The target is a DUF4440 domain-containing protein.

Target sequence: MSLLEAERALQAAQRGGDVSALEELLHPRCVGVGPDGSVFSKDDDLEGYRSGLLQITRLEEESLDVQEDALSGVTRLVAAVDAIQGGTAVSARLTYTRLWVRAGESWRVLAATLAPASEPA

Starting minibinder: MTLAEAGEIFLNAHKAWIEVLEHQLKYDPKLGEGELKALRKPIEKTKKAGKILKRKVRAVVDS

Computed backbone of the complex, before any changes:
Amino acid sequence: MSLLEAERALQAAQRGGDVSALEELLHPRCVGVGPDGSVFSKDDDLEGYRSGLLQITRLEEESLDVQEDALSGVTRLVAAVDAIQGGTAVSARLTYTRLWVRAGESWRVLAATLAPASEPA
Amino acid sequence: MTLAEAGEIFLNAHKAWIEVLEHQLKYDPKLGEGELKALRKPIEKTKKAGKILKRKVRAVVDS
């Protein structure tokens, strides 16, 4: 599986709230930072989807940059996102930056940040 | 690219984004007092998260 395929599988899993797919695509020690600066673990992320408190109703890829090597990679996704979070509808243009590691024939996210989409200088 | 190098690329992207936000907070003449107040806490939270992120990523990629 290529890193591009893994990144898009993750996007599809997020859109569908597919906890089983997310469990396979996230490293056990995965750490993430949300757009508000909140730090979350793999278990925090999965519980958000599992409980229904996080529902991504739209995730539209606007751009994607993939830097793949044999055992590691970095993806940068700019996406238009509509979500329901804790019963509140939110919409944002977000940059997802993800650090990936290869796991056998697949890939797992080791770290991610979500930031409002603004260009660094 | 090694895993350690990929980790540093990732960490540098987060750091660069924080620097842009801090610059906007400090120098953007279009931000009013209410907007500055609303942005300050999330930015400080993101900076603290960056320290945690650096530690956790390096613990894995350097092991």

All structures and binding outcomes here are computed predictions, and none has been measured in an experiment.

The first trial makes two mutations in helix 1 of the starting binder, our initial reference: Ala6 to Thr and Phe10 to Tyr. Ala6 grazes the target's Ser72, Gly73, Val74 and Leu99, while Phe10 lies across two target strands, at Thr97 to Leu99 and Ala111 to Thr113. Introduced into the reference, the pair produces a loss in predicted binding. The variant cannot be placed reliably on the target. Either new hydroxyl may be hard to bury.

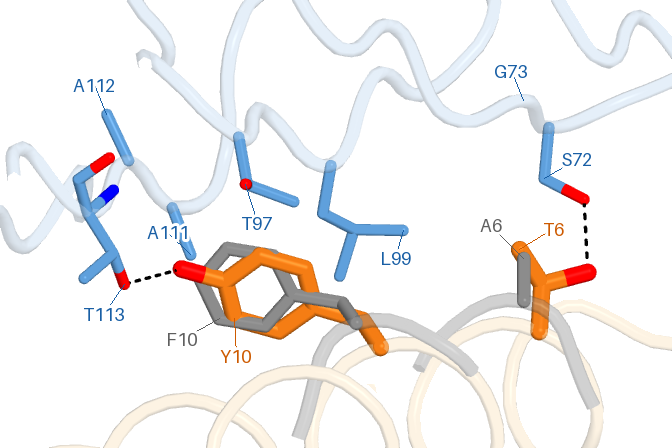
Phe10 to Tyr and Ala6 to Thr, with old side chains in gray, new ones in orange, and target residues including Ser72, Leu99 and Thr113 in blue. Only one of the repeated predictions is pictured each time, with dashes for its possible hydrogen bonds; only those that persist from model to model count as bonds in the text.

Next come Leu3 to Phe and Phe10 to Trp. Leu3 rests against the target's Ser72 and Val101, two helical turns from Phe10. Bearing both mutations, the binder is predicted to bind less strongly. Its position is uncertain, and although added bulk is a plausible cause, neither mutation can be singled out.

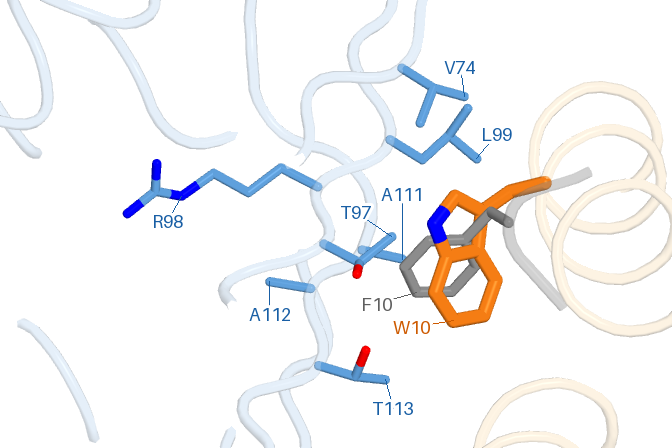
Phe10 to Trp beside target residues including Val74, Leu99 and Ala111.

Leu3 to Tyr changes only the residue facing the target's Ser72 and Val101. The computed verdict is detrimental. No dependable binding mode emerges, but the result suggests that a large ring fits poorly at the start of helix 1.

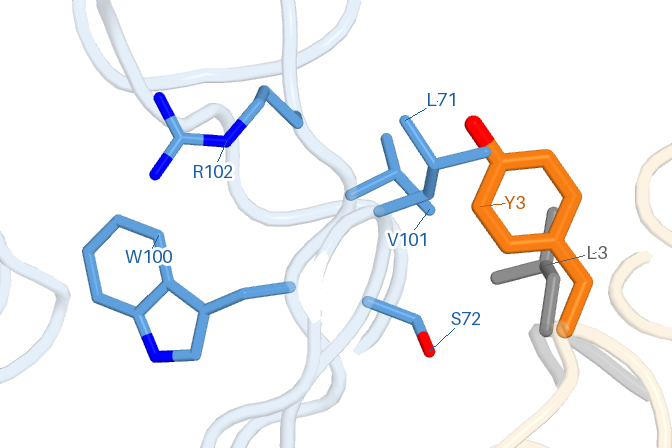
Leu3 to Tyr near the target's Leu71, Ser72, Trp100, Val101 and Arg102.

Leu3 to Ala is paired with Ala49 to Glu, at a helix 2 position that meets the target's Val33. The binder is now expected to bind less readily. Its contacts are unresolved. Trimming the leucine could cost packing, and the glutamate could put a charge against a nonpolar surface.

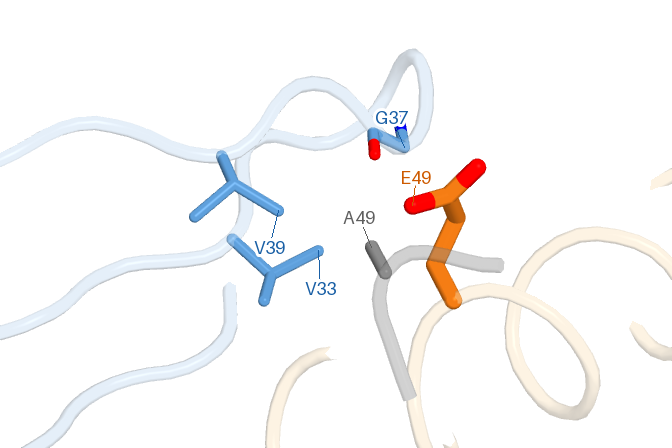
Ala49 to Glu with the target's Val33, Gly37 and Val39.

Val57 to Met alters a helix 2 residue that only brushes the target's Leu99 and Ala111. Placed in the reference, it lowers predicted binding. There is no trustworthy complex to inspect, though a long, flexible side chain may be a poor shape for this spot.

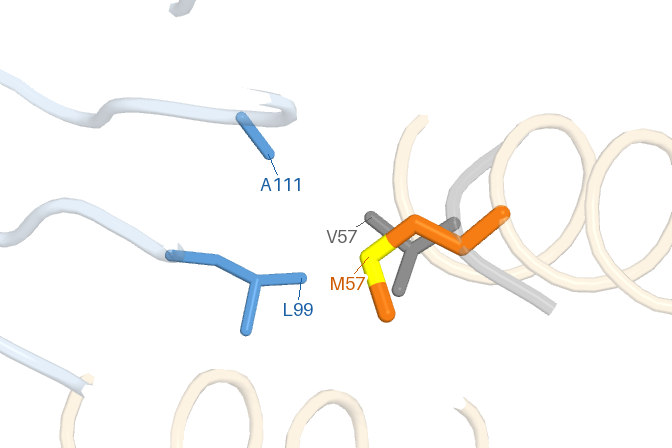
Val57 to Met opposite the target's Leu99 and Ala111.

Gly7 to Met and Val57 to Leu change one residue on each helix, both in faint contact with the target's Leu99. With these mutations, the binder has about the same modelled strength, and neither is kept. Its placement is unsettled, and the two could be individually harmless or could offset each other.

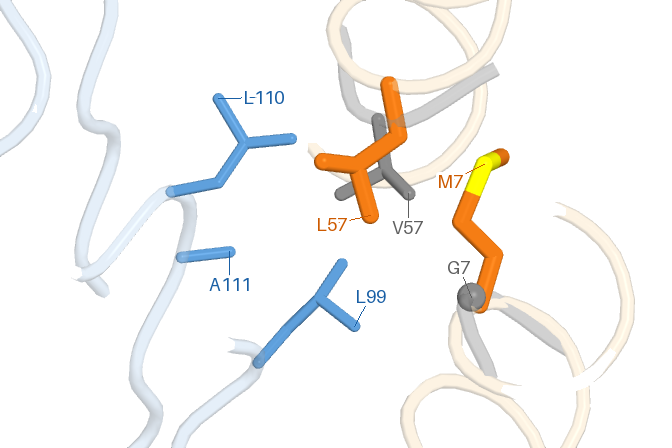
Val57 to Leu and Gly7 to Met around the target's Leu99, Leu110 and Ala111.

Leu3 to Asn puts a polar amide where leucine meets the target's Ser72 and Val101. In the prediction it is inconsequential, so Leu3 stays. The asparagine only skims those residues and the target's Leu71. This position seems to tolerate lighter contact better than the bulk of tyrosine.

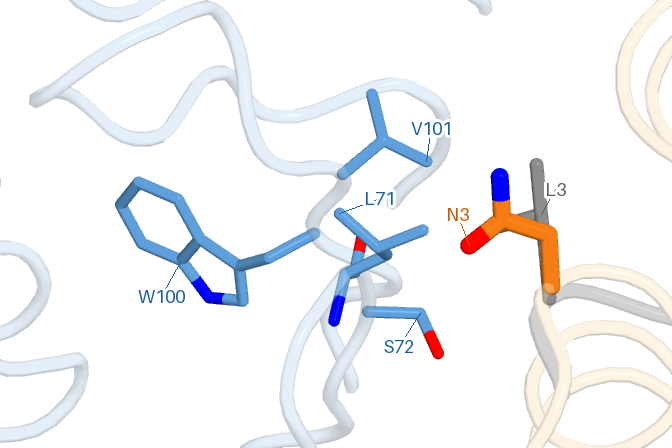
Leu3 to Asn beside the target's Leu71, Ser72, Trp100 and Val101.

Leu53 to Val shortens a helix 2 side chain that sits on the target's Val31 and Val33. The binder is now predicted to engage the target less readily. The new contacts cannot be read with confidence, but valine is also nonpolar, so lost reach or its weaker preference for helices may be responsible.

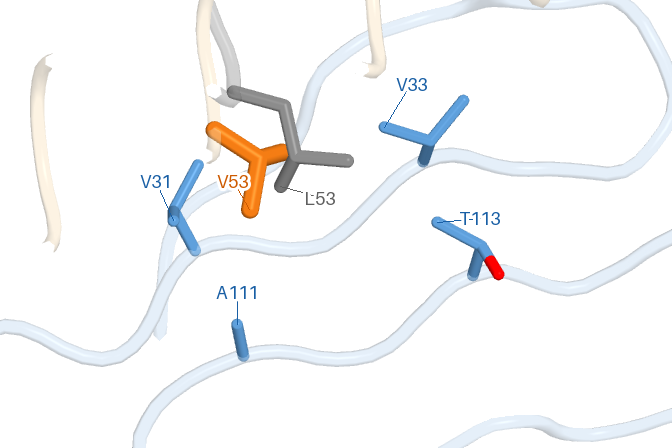
Leu53 to Val with the target's Val31, Val33, Ala111 and Thr113.

Gly7 to Arg adds a long, charged side chain where glycine just reaches the target's Leu99. Introduced into the reference, still the starting design, it produces a loss in computed binding. No clear pose results. Methionine here was tolerated alongside Leu57, so charge near a nonpolar residue may matter more than size.

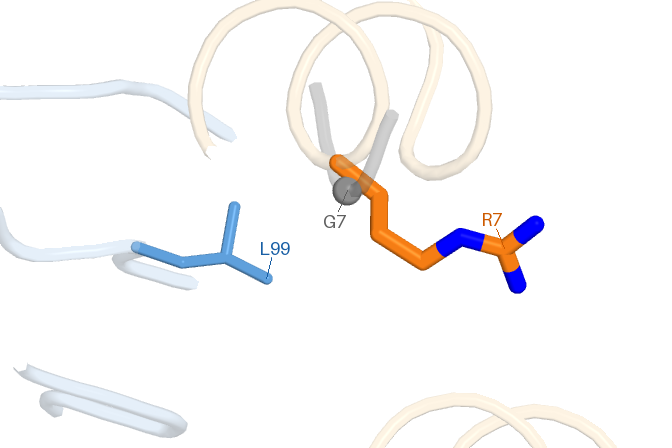
Gly7 to Arg next to the target's Leu99.

Trp17 to Asp replaces a large helix 1 ring, lying against the target's Ala115 and Pro116, with a small acid. Bearing this mutation, the binder is predicted to bind far more strongly, and it becomes the reference. Asp17 still touches Ala115 and forms a salt bridge with the target's Arg76, a pairing that probably drives the gain.

Other contacts shift too. The binder's Leu21 and Pro42 now meet the target's Pro116 and Asp36, respectively, and its Thr46 hydrogen bonds to the backbone of target Gly37. Binder Lys45 loses its salt bridge with target Asp36.

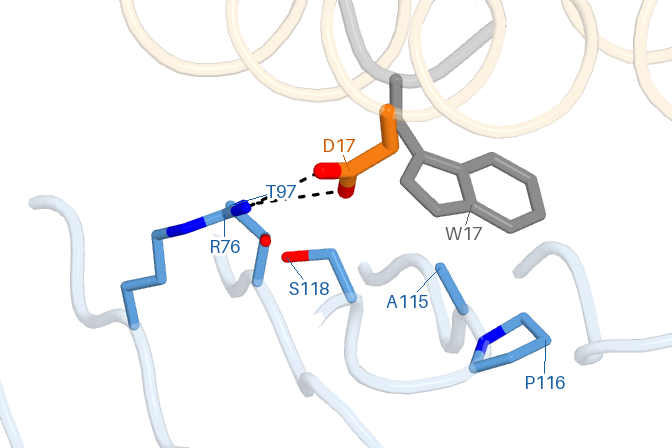
Trp17 to Asp among target residues including Arg76, Ala115 and Pro116.

Phe10 to Asp comes with Gln24 to Met. Phe10 covers the target strands around Leu99 and Ala111, whereas Gln24 has only a glancing contact with target Ser118. The computed verdict is severely detrimental. The variant has no reliable placement. Trading a well-packed ring for a charge is the likelier cause, although this trial does not separate the two mutations.

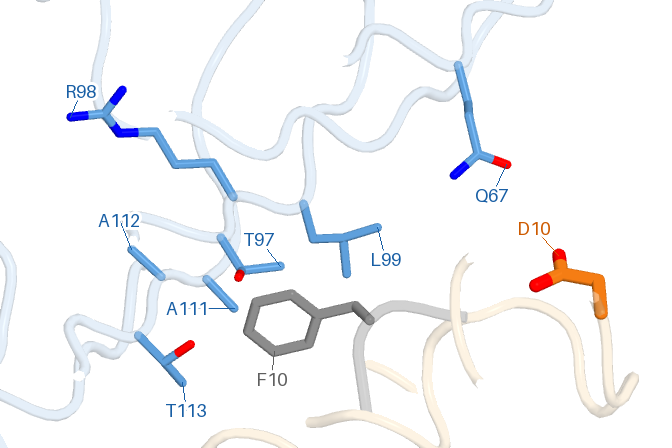
Phe10 to Asp, with the variant laid onto the earlier design's pose, near target residues including Thr97, Leu99 and Thr113.

Val20 to Asn changes a helix 1 residue that hardly reaches the target's Ser118. The binder is expected to bind much as before, and the reference stands. Asn20 makes no lasting target contact, consistent with a position at the margin of the interface.

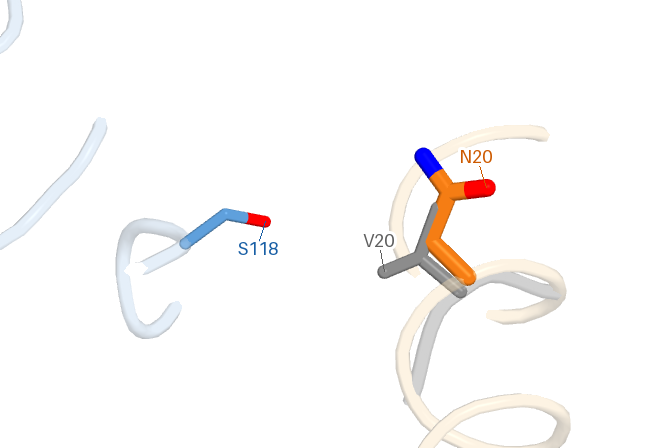
Val20 to Asn near the target's Ser118.

Val57 to Ile adds one carbon to a side chain that, in the current reference, rests on the target's Leu99. The mutation produces a large gain in predicted binding and is carried forward. Ile57 reaches both Leu99 and Ala111 of the target. Elsewhere, binder Leu3 also meets Leu99, binder Thr2 gains a backbone hydrogen bond to target Ser72, and binder Gln24 hydrogen bonds to target Ser118.

Isoleucine may fill a small gap while keeping valine's branching near the backbone. Methionine and leucine lack that shape, but both were tried before Asp17 was present, and leucine only in a pair, so the comparison is imperfect.

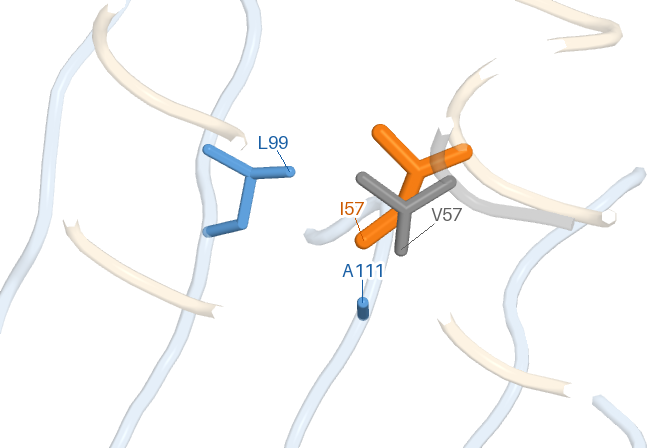
Val57 to Ile facing the target's Leu99 and Ala111.

Met1 to Asn alters the binder's first residue, which leans on target Asp69 and makes backbone hydrogen bonds to it and to target Ser72. With asparagine there, predicted binding strength is essentially unchanged, and Met1 stays. Asn1 holds no steady contact, suggesting that this residue's interactions contribute little.

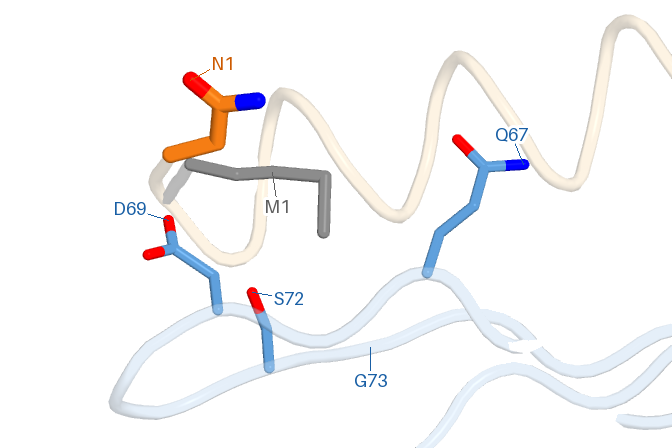
Met1 to Asn with the target's Gln67, Asp69, Ser72 and Gly73.

Leu36 to Lys and Pro42 to Leu both fall in helix 2. Leu36 has no consistent target contact, while Pro42 touches the target's Asp36. The computed verdict is beneficial, and both join the reference. Lys36 stays off the target and Leu42 still meets Asp36, while the binder's Leu3, Leu21 and Gln24 lose their respective contacts with target Leu99, Pro116 and Ser118. These contacts do not explain the gain. Removing a proline may steady the helix, and lysine may suit an exposed site, but neither mutation is tested alone.

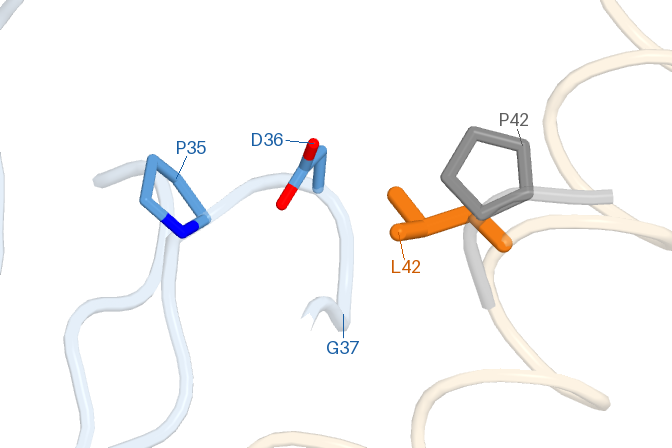
Pro42 to Leu beside the target's Pro35, Asp36 and Gly37.

Val60 to Lys changes a residue near the end of helix 2 that nestles against the target's Arg29 and Leu110. The binder is now predicted to bind less readily, so Val60 remains. Lys60 keeps the Leu110 contact, and binder Met1 picks up target Gln67, but the new positive charge sits close to Arg29. Repulsion is the likely cost.

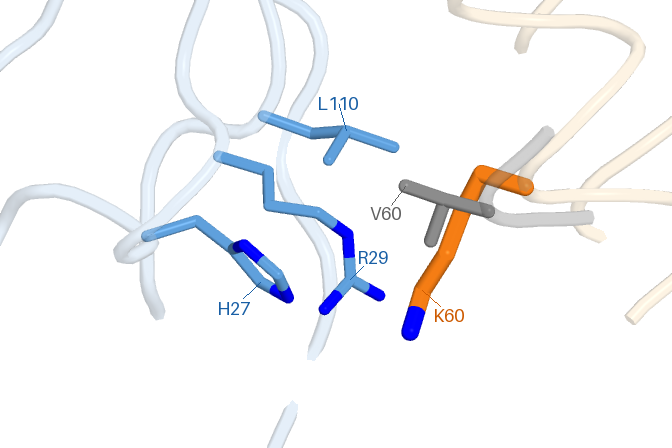
Val60 to Lys with the target's His27, Arg29 and Leu110.

Ile18 to Val is combined with Ser63 to Asp. Ile18 has no stable partner on the target, and the terminal Ser63 lightly touches target Arg29. Introduced into the reference, the pair produces no net change in predicted binding and is not kept. Val18 remains out of contact, while Asp63 forms a salt bridge with Arg29. A charge pair at a mobile, solvent-exposed chain end may be worth little.

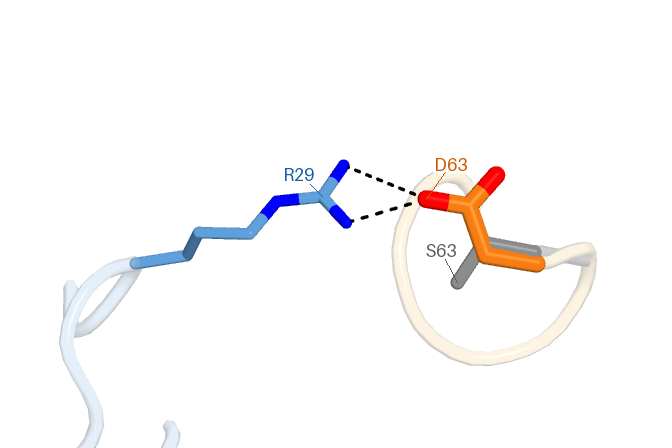
Ser63 to Asp beside the target's Arg29.

The best design in the series carries Trp17 to Asp, Leu36 to Lys, Pro42 to Leu and Val57 to Ile. It ranks far above the start in predicted binding, and its interface is modelled with confidence.

Final minibinder: MTLAEAGEIFLNAHKADIEVLEHQLKYDPKLGEGEKKALRKLIEKTKKAGKILKRKIRAVVDS

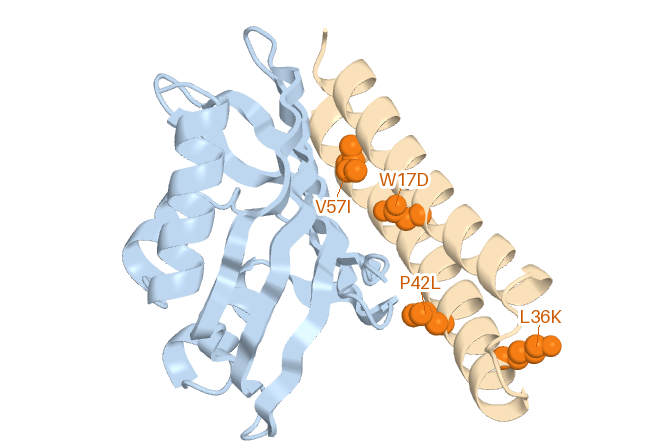
The whole final complex, with the target in pale blue, the binder in pale orange, and side chains that differ from the start as orange spheres.

Against this target, the predictions favor two helices that lay closely fitted nonpolar side chains across its strands. On the binder, that means phenylalanine at position 10 and isoleucine at 57 over the target's Leu99 and Ala111, with leucine at 53 reaching the target's Val31 and Val33. They also strongly favor aspartate at 17, opposite target Arg76. Lys36 and Leu42 are favored as a pair, while binder positions 1, 18, 20 and 63 appear more forgiving.

The changes to avoid, by the same predictions, are a bulky ring at binder position 3, arginine at 7, shortening 53 to valine, methionine at 57, and a positive charge at 60 beside target Arg29. Replacing Phe10 or putting glutamate at 49 also looks unfavorable, though that evidence comes only from paired mutations.